# Designing a minibinder for a flavodoxin family protein

A loop tyrosine, flanked by a serine and a glycine, is the landmark of this site on a flavodoxin family protein from Hydrogenothermaceae.

Target sequence: MKVLIVFAHPNNKDSFNKSILNSTVNFLSKEKIDFDLIDLYAEKFNPVLEYDELYKGKIEEKVISYQGKVKQSDLIVFIHPLWWYNFPAILKGFIDRVFSYGFAYGEVNGKIEGLLNGKKVLIFTTLGESEEKCKSVCPCVSKTITSIFEFCKMKVVEHKLFYAIEYISDELRKKYLEEVPEIIKRALEVR

Starting minibinder, 63 residues: MSLEEEYKELAKKGGKTGQVFLYKYYELKKQRPIENLSDEEYEEWIRNFMSYLRRLIEIDSKQ

Backbone model:
């Protein structure tokens, strides 16, 4: 069992996303579960898929390195804020460049197939809106995000949204963080 | 052995990923006249995809 954590927040010191990351790492370490971390902002990942990479097979070494980490993992945990009802640009760029044709999906016998079957995905998304204010849009957002991984034949075991994180009490934020180990435990147990 | 033959032999070693790249090879052949590629441009395309396929096969062989 190997876990890959993909972290996509520019504040990796004291943000709520960082607290989720710390809770995740603490749980995995305590359980002696092997894991890798990709901190996209700290690594200054270039999110732009260029013409030569898309059409000419000129794939940057960083992208290949990330593909190796994805391939070797059984569970991929994404930790990100919801900006403009979507991934931050850097995380969308990770998807665009890393989940590419020939690695994450491809055509065989005239049919498009996902190539990442057997891999599980857990997504922690934070947002400033309350659940009530996002009730009409957030299900669509979740469907769009989870469809990415399902297209690649991956299993999204849970998409957890943490609402109103800047407006709730410190006590409630702490309670949310206490859920993180249980969510990861359930995700690891999914067959 | 020709470049085309080298590509196909490499694709045979790649399992499912190799099959995907074999289909990619035939798509590249179809695109060559549409894109009006020179011999050198087309060969560079093929070599880039061979290099990438080698790296993906390497990733797959690591456990």
């Amino acid at each position: 069992m190997k876990v890959l954590i993909v972290f996509a927040h520019p504040n990796n010191k004291d943000s709520f996303n960082k607290s989720i990351l710390n809770s995740t790492v603490n749980f995995l370490s305590k359980e002696k579960i092997d894991f890798d971390l990709i901190d996209l902002y700290a690594e200054k990942f270039n999110p732009v898929l260029e013409y030569d990479e898309l059409y000419k097979g000129k794939i940057e070494e960083k992208v290949i390195s990330y593909q190796g980490k994805v391939k070797q993992s059984d569970l991929i945990v994404f930790i990100h804020p919801l900006w403009w009802y979507n991934f931050p640009a850097i995380l969308k760029g990770f998807i665009d460049r890393v989940f590419s044709y020939g690695f994450a999906y491809g055509e065989v016998n005239g049919k498009i197939e996902g190539l990442l079957n057997g891999k599980k995905v857990l997504i922690f998304t934070t947002l400033g809106e309350s659940e009530e204010k996002c009730k009409s849009v957030c299900p669509c957002v979740s469907k769009t995000i989870t469809s990415i991984f399902e297209f690649c034949k991956m299993k999204v075991v849970e998409h957890k949204l943490f609402y109103a994180i800047e407006y709730i009490s410190d006590e409630l934020r702490k309670k949310y963080l206490e859920e993180v180990p249980e969510i990861i435990k359930r995700a690891l147990e999914v067959r | 052995m020709s470049l085309e033959e080298e590509y196909k032999e490499l694709a045979k070693k790649g399992g499912k990923t190799g099959q995907v790249f074999l289909y990619k090879y035939y798509e590249l052949k179809k695109q060559r006249p549409i894109e009006n590629l020179s011999d050198e441009e087309y060969e560079e395309w093929i070599r880039n995809f061979m290099s990438y396929l080698r790296r993906l096969i390497e990733i797959d062989s690591k456990q």

Structures and binding outcomes here are all computed, and none comes from an experiment. Each trial makes one swap in the binder and is judged against the incumbent, the best design so far.

## The Y101 edge and the Y55–G57 stretch

Trial 1. Would E27->L help or hurt the interaction with the target?

Result: Neither, really, by prediction. E27, in helix 2, has no steady target contact, and leucine only grazes the target's Y101. Elsewhere, binder W45 loses its hydrogen bond to the target's Y55 backbone and binder N48 leaves target K58, at no evident net cost. The starting design remains the incumbent.

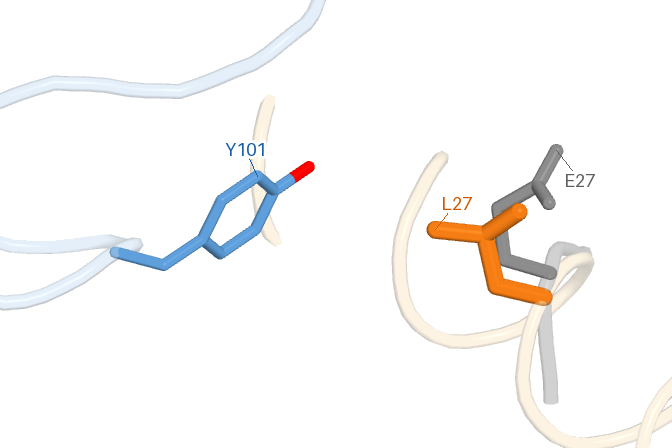
E27->L beside target Y101, with the old side chain gray, the new one orange and target residues blue. In every panel, a dashed line is a polar contact in that particular model; the text follows the consensus of the predictions, so the two can differ.

Trial 2. What happens to binding when the binder carries F49->H?

Result: Predicted binding deteriorates sharply. F49, in helix 3, rests against the target's Y55, K56 and G57, whereas the histidine variant cannot be placed reliably. A smaller, more polar ring probably covers this stretch poorly.

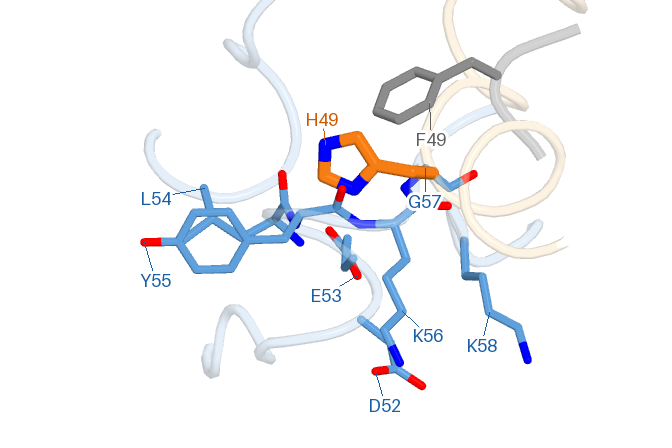
F49->H laid onto the incumbent's pose, near target Y55, K56 and G57.

## Around L115 and F103

Trial 3. How does the K16->P variant bind compared with the incumbent?

Result: It is predicted to bind more weakly. K16, in helix 2, forms a salt bridge with target E113 and lies against L115. With proline, the binder's placement becomes uncertain. Proline removes the long side chain and may also distort the helix.

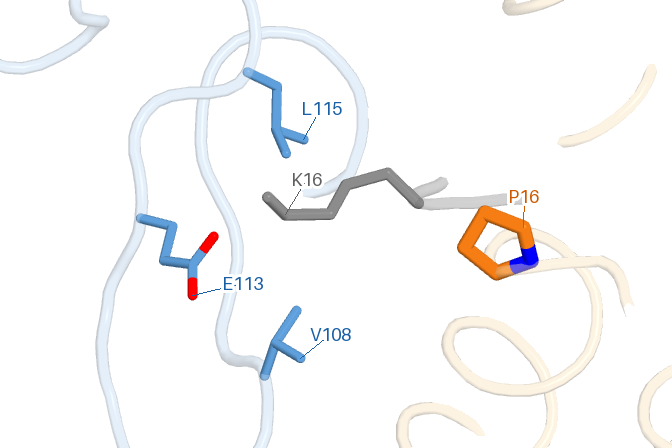
K16->P laid onto the incumbent's pose, near target V108, E113 and L115.

Trial 4. Would L56->S help or hurt?

Result: It is expected to hurt badly. L56, in helix 3, only brushes the target's Q67, G102 and F103, yet serine leaves no dependable docking arrangement. Such light contacts hardly explain the loss, so leucine may also support the binder's own core.

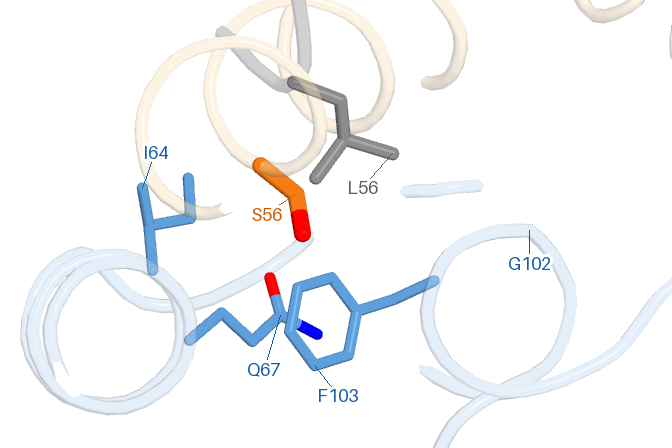
L56->S laid onto the incumbent's pose, near target Q67, G102 and F103.

Trial 5. What happens to binding with V20->K?

Result: Modelled binding falls steeply. V20, in helix 2, nestles among the target's Y101, G106 and L115, and the lysine variant finds no convincing fit. This spot is probably too tight for a long, charged side chain.

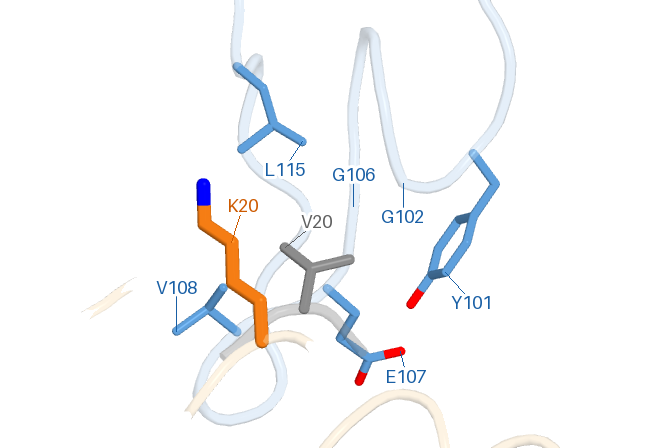
V20->K laid onto the incumbent's pose, near target Y101, G106 and L115.

## The G57 patch and the G106–L115 strands

Trial 6. How does the F49->D variant compare with the incumbent?

Result: It is predicted to bind more weakly. Aspartate replaces the ring covering target Y55, K56 and G57, and no trustworthy complex emerges. A short, charged group seems a poor substitute for a broad nonpolar face.

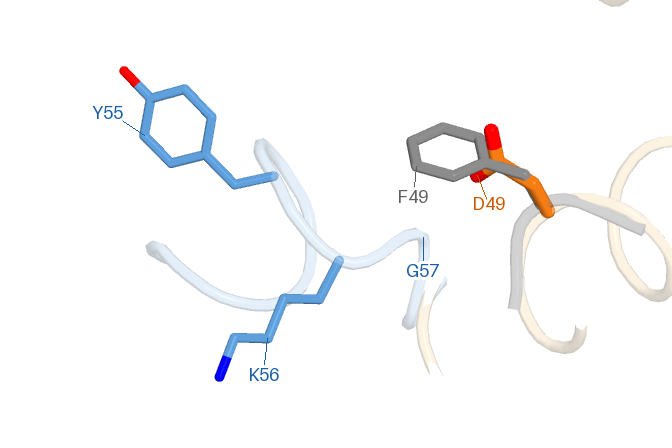
F49->D near target Y55, K56 and G57.

Trial 7. Would V20->A help or hurt?

Result: It is predicted to help. Alanine gives up valine's contact with target L115 but keeps Y101 and G106, and its backbone now hydrogen-bonds to Y101 and to the backbone of E107. Binder K16 also reaches target V108, and binder T17 bonds to the target's G102 backbone, although the W45–Y55 hydrogen bond and N48–K58 contact disappear. The smaller side chain probably lets helix 2 settle closer. This variant becomes the incumbent.

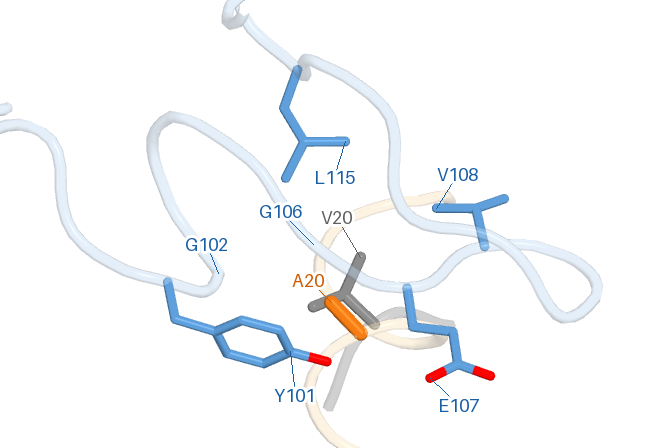
V20->A among target Y101, G102, G106, E107 and L115.

Trial 8. What happens to binding with K16->E?

Result: Predicted binding stays about level. Glutamate loses the salt bridge to target E113 but still lies against V108 and L115. This suggests that the charge matters little, and that proline's trouble comes from lost packing or helix shape. The incumbent keeps K16.

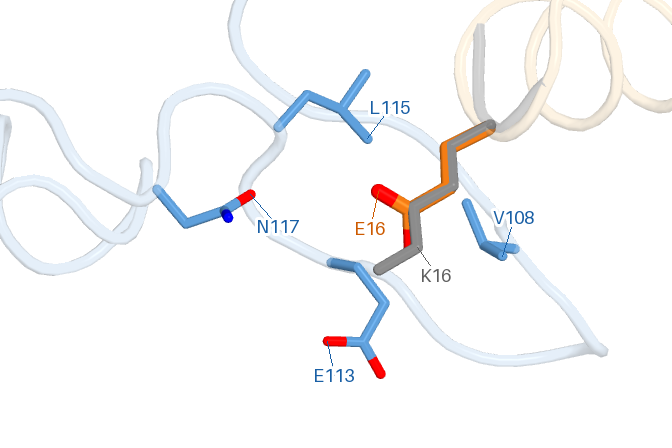
K16->E beside target V108, E113 and L115.

Trial 9. How does the F49->A variant compare with the incumbent?

Result: It is expected to bind far more weakly. Without the ring that spans target Y55, K56 and G57, the binder has no well-defined placement. Alanine is nonpolar but presumably too small to cover them.

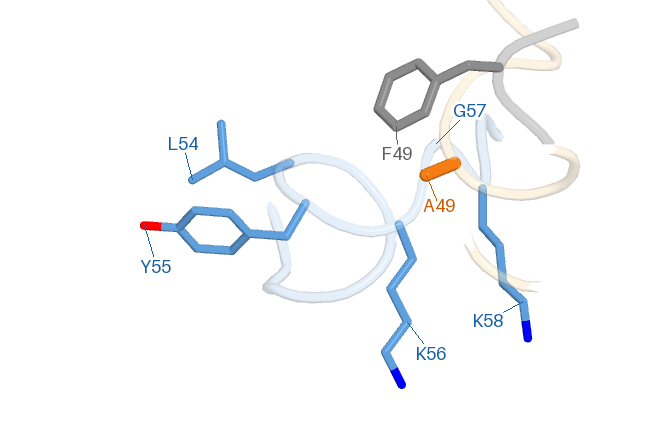
F49->A laid onto the incumbent's pose, near target Y55, K56 and G57.

## The Y101–G102 loop

Trial 10. Would K24->M help or hurt?

Result: It is predicted to hurt. At this helix 2 position, both lysine and methionine lean on target Y101, so the contacts do not explain the difference. Lysine's positive charge may interact favorably with the aromatic ring.

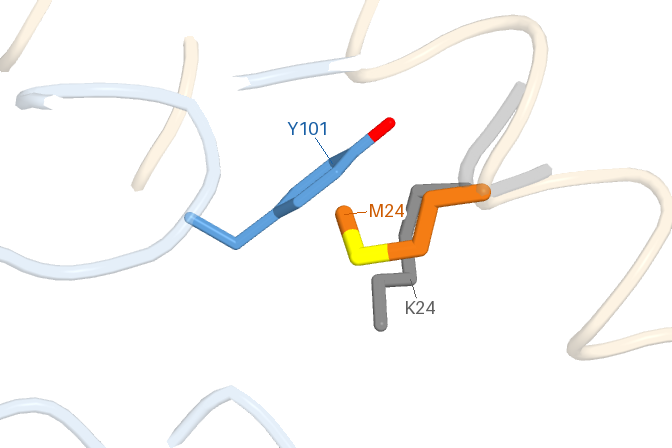
K24->M against target Y101.

Trial 11. What happens to binding with F21->Y?

Result: Computed binding deteriorates greatly. Either ring, projecting from helix 2, sits against target G102, though a separate hydrogen bond from binder E35 to target Y51 is lost. These contacts say little about so large a drop. The added hydroxyl may be hard to accommodate.

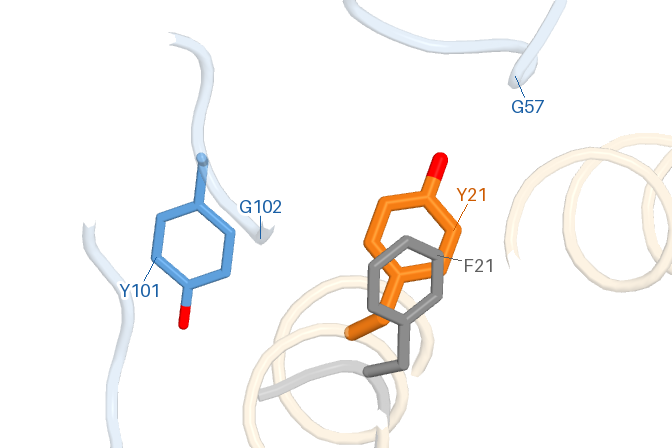
F21->Y near target G57, Y101 and G102.

Trial 12. How does the F21->E variant compare with the incumbent?

Result: It is predicted to bind much more weakly. Phenylalanine covers target G102, while the glutamate variant cannot be docked with confidence. Together with the tyrosine result, this suggests that polar groups are unwelcome here.

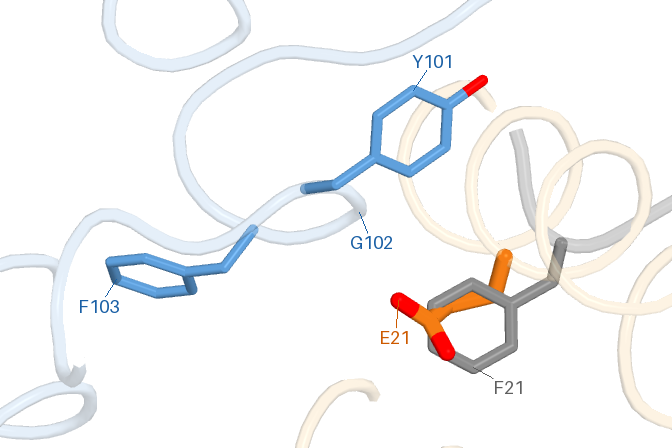
F21->E near target Y101, G102 and F103.

## Outside the contact surface

Trial 13. Would E5->D help or hurt?

Result: Neither, as modelled. Neither acid makes steady target contact from this helix 1 position, and the charge is unchanged. The incumbent keeps E5.

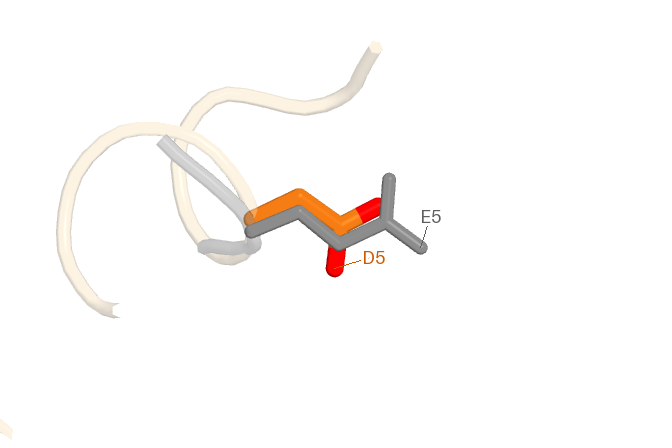
E5->D, with no target residue close enough to draw.

## The helix 3 face, from Q67 to Y55

Trial 14. What happens to binding with Y52->R?

Result: Predicted binding worsens dramatically. Y52, in helix 3, fits against the target's I59 and I64 and hydrogen-bonds to Q67 and S100. The arginine variant has no reliable placement. Arginine can donate hydrogen bonds, but probably cannot match a rigid ring that both meets the isoleucines and positions a hydroxyl.

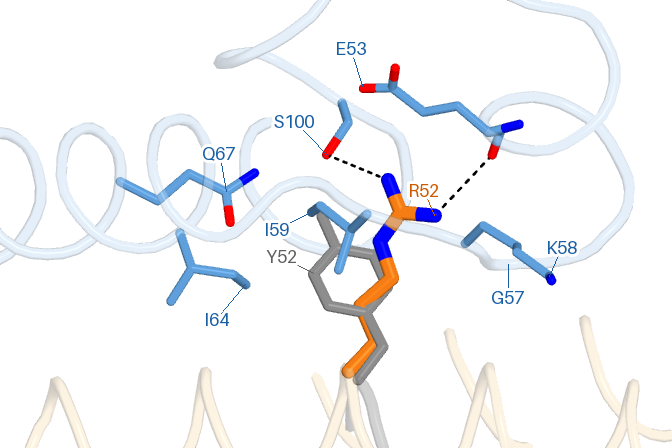
Y52->R near target I59, I64, Q67 and S100.

Trial 15. How does the F49->Y variant compare with the incumbent?

Result: It is expected to bind far more weakly. Tyrosine only adds a hydroxyl to the ring lying on target Y55, K56 and G57, yet no credible complex forms. All four replacements at this position fare worse, suggesting that both phenylalanine's size and its nonpolar character matter.

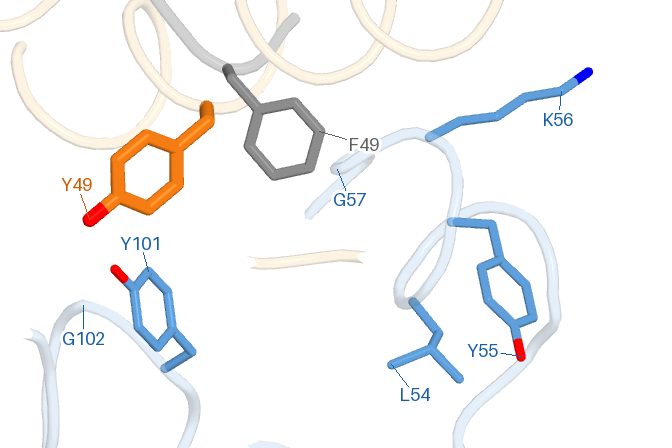
F49->Y near target Y55, K56, G57 and Y101.

Trial 16. Would W45->N help or hurt?

Result: Neither, really, in the prediction. W45, in helix 3, touches target Y55 and K56, whereas asparagine touches only K56. The large ring appears dispensable, but the incumbent is unchanged.

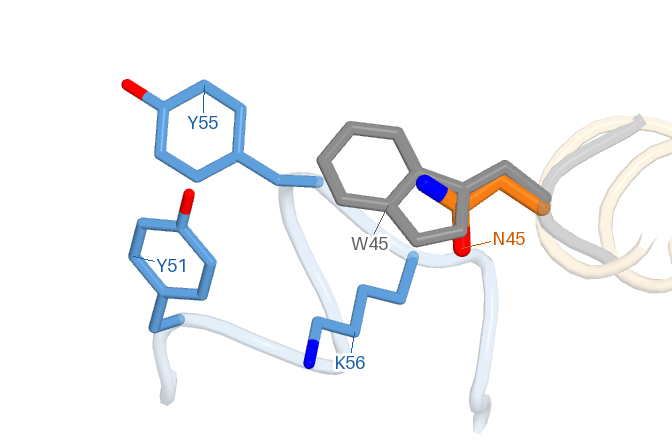
W45->N near target Y51, Y55 and K56.

Trial 17. What happens to binding with W45->I?

Result: Predicted binding improves. Isoleucine also keeps target K56 and lets go of Y55, and binder E35 loses its hydrogen bond to target Y51. The contacts do not account for the gain. A compact nonpolar group may suit the hydrocarbon stem of K56 better than tryptophan or asparagine does. This swap is kept.

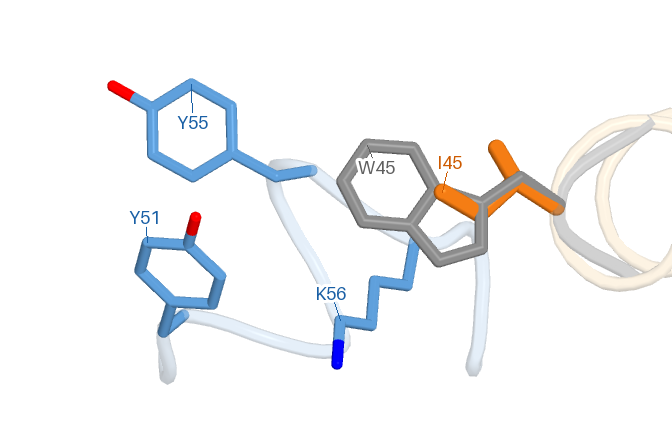
W45->I near target Y51, Y55 and K56.

## The whole interface

The best design overall carries V20->A and W45->I. It is predicted to bind far better than the starting design, with a confidently modelled interface.

Final sequence: MSLEEEYKELAKKGGKTGQAFLYKYYELKKQRPIENLSDEEYEEIIRNFMSYLRRLIEIDSKQ

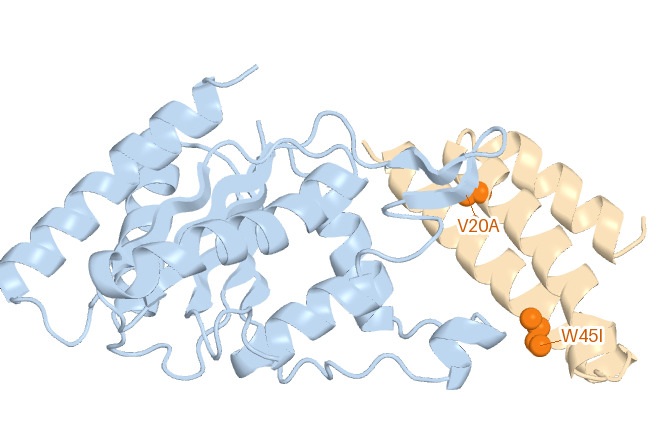
The final complex, with the target pale blue, the binder pale orange and the changed side chains as orange spheres.

On binder helix 2, the predictions favor a small residue at position 20, where alanine allows backbone hydrogen bonding to target Y101. They also favor phenylalanine at 21 over target G102, and lysine rather than methionine at 24 beside Y101. Position 16 accepts lysine or glutamate against target V108 and L115.

On helix 3, they favor phenylalanine at 49 across target Y55–G57, tyrosine at 52 to combine packing with bonds to target Q67 and S100, leucine at 56 against target F103, and isoleucine at 45 beside target K56. Salt bridges from binder R55 to target E61 and from binder D60 to target K71 are present in both the starting and final models, but no trial tests them.

The predictions argue against proline at 16, a long charged side chain at 20, arginine at 52 and serine at 56. They also disfavor shrinking or adding polarity to the phenylalanines at 21 and 49, where even one extra hydroxyl carries a large predicted cost.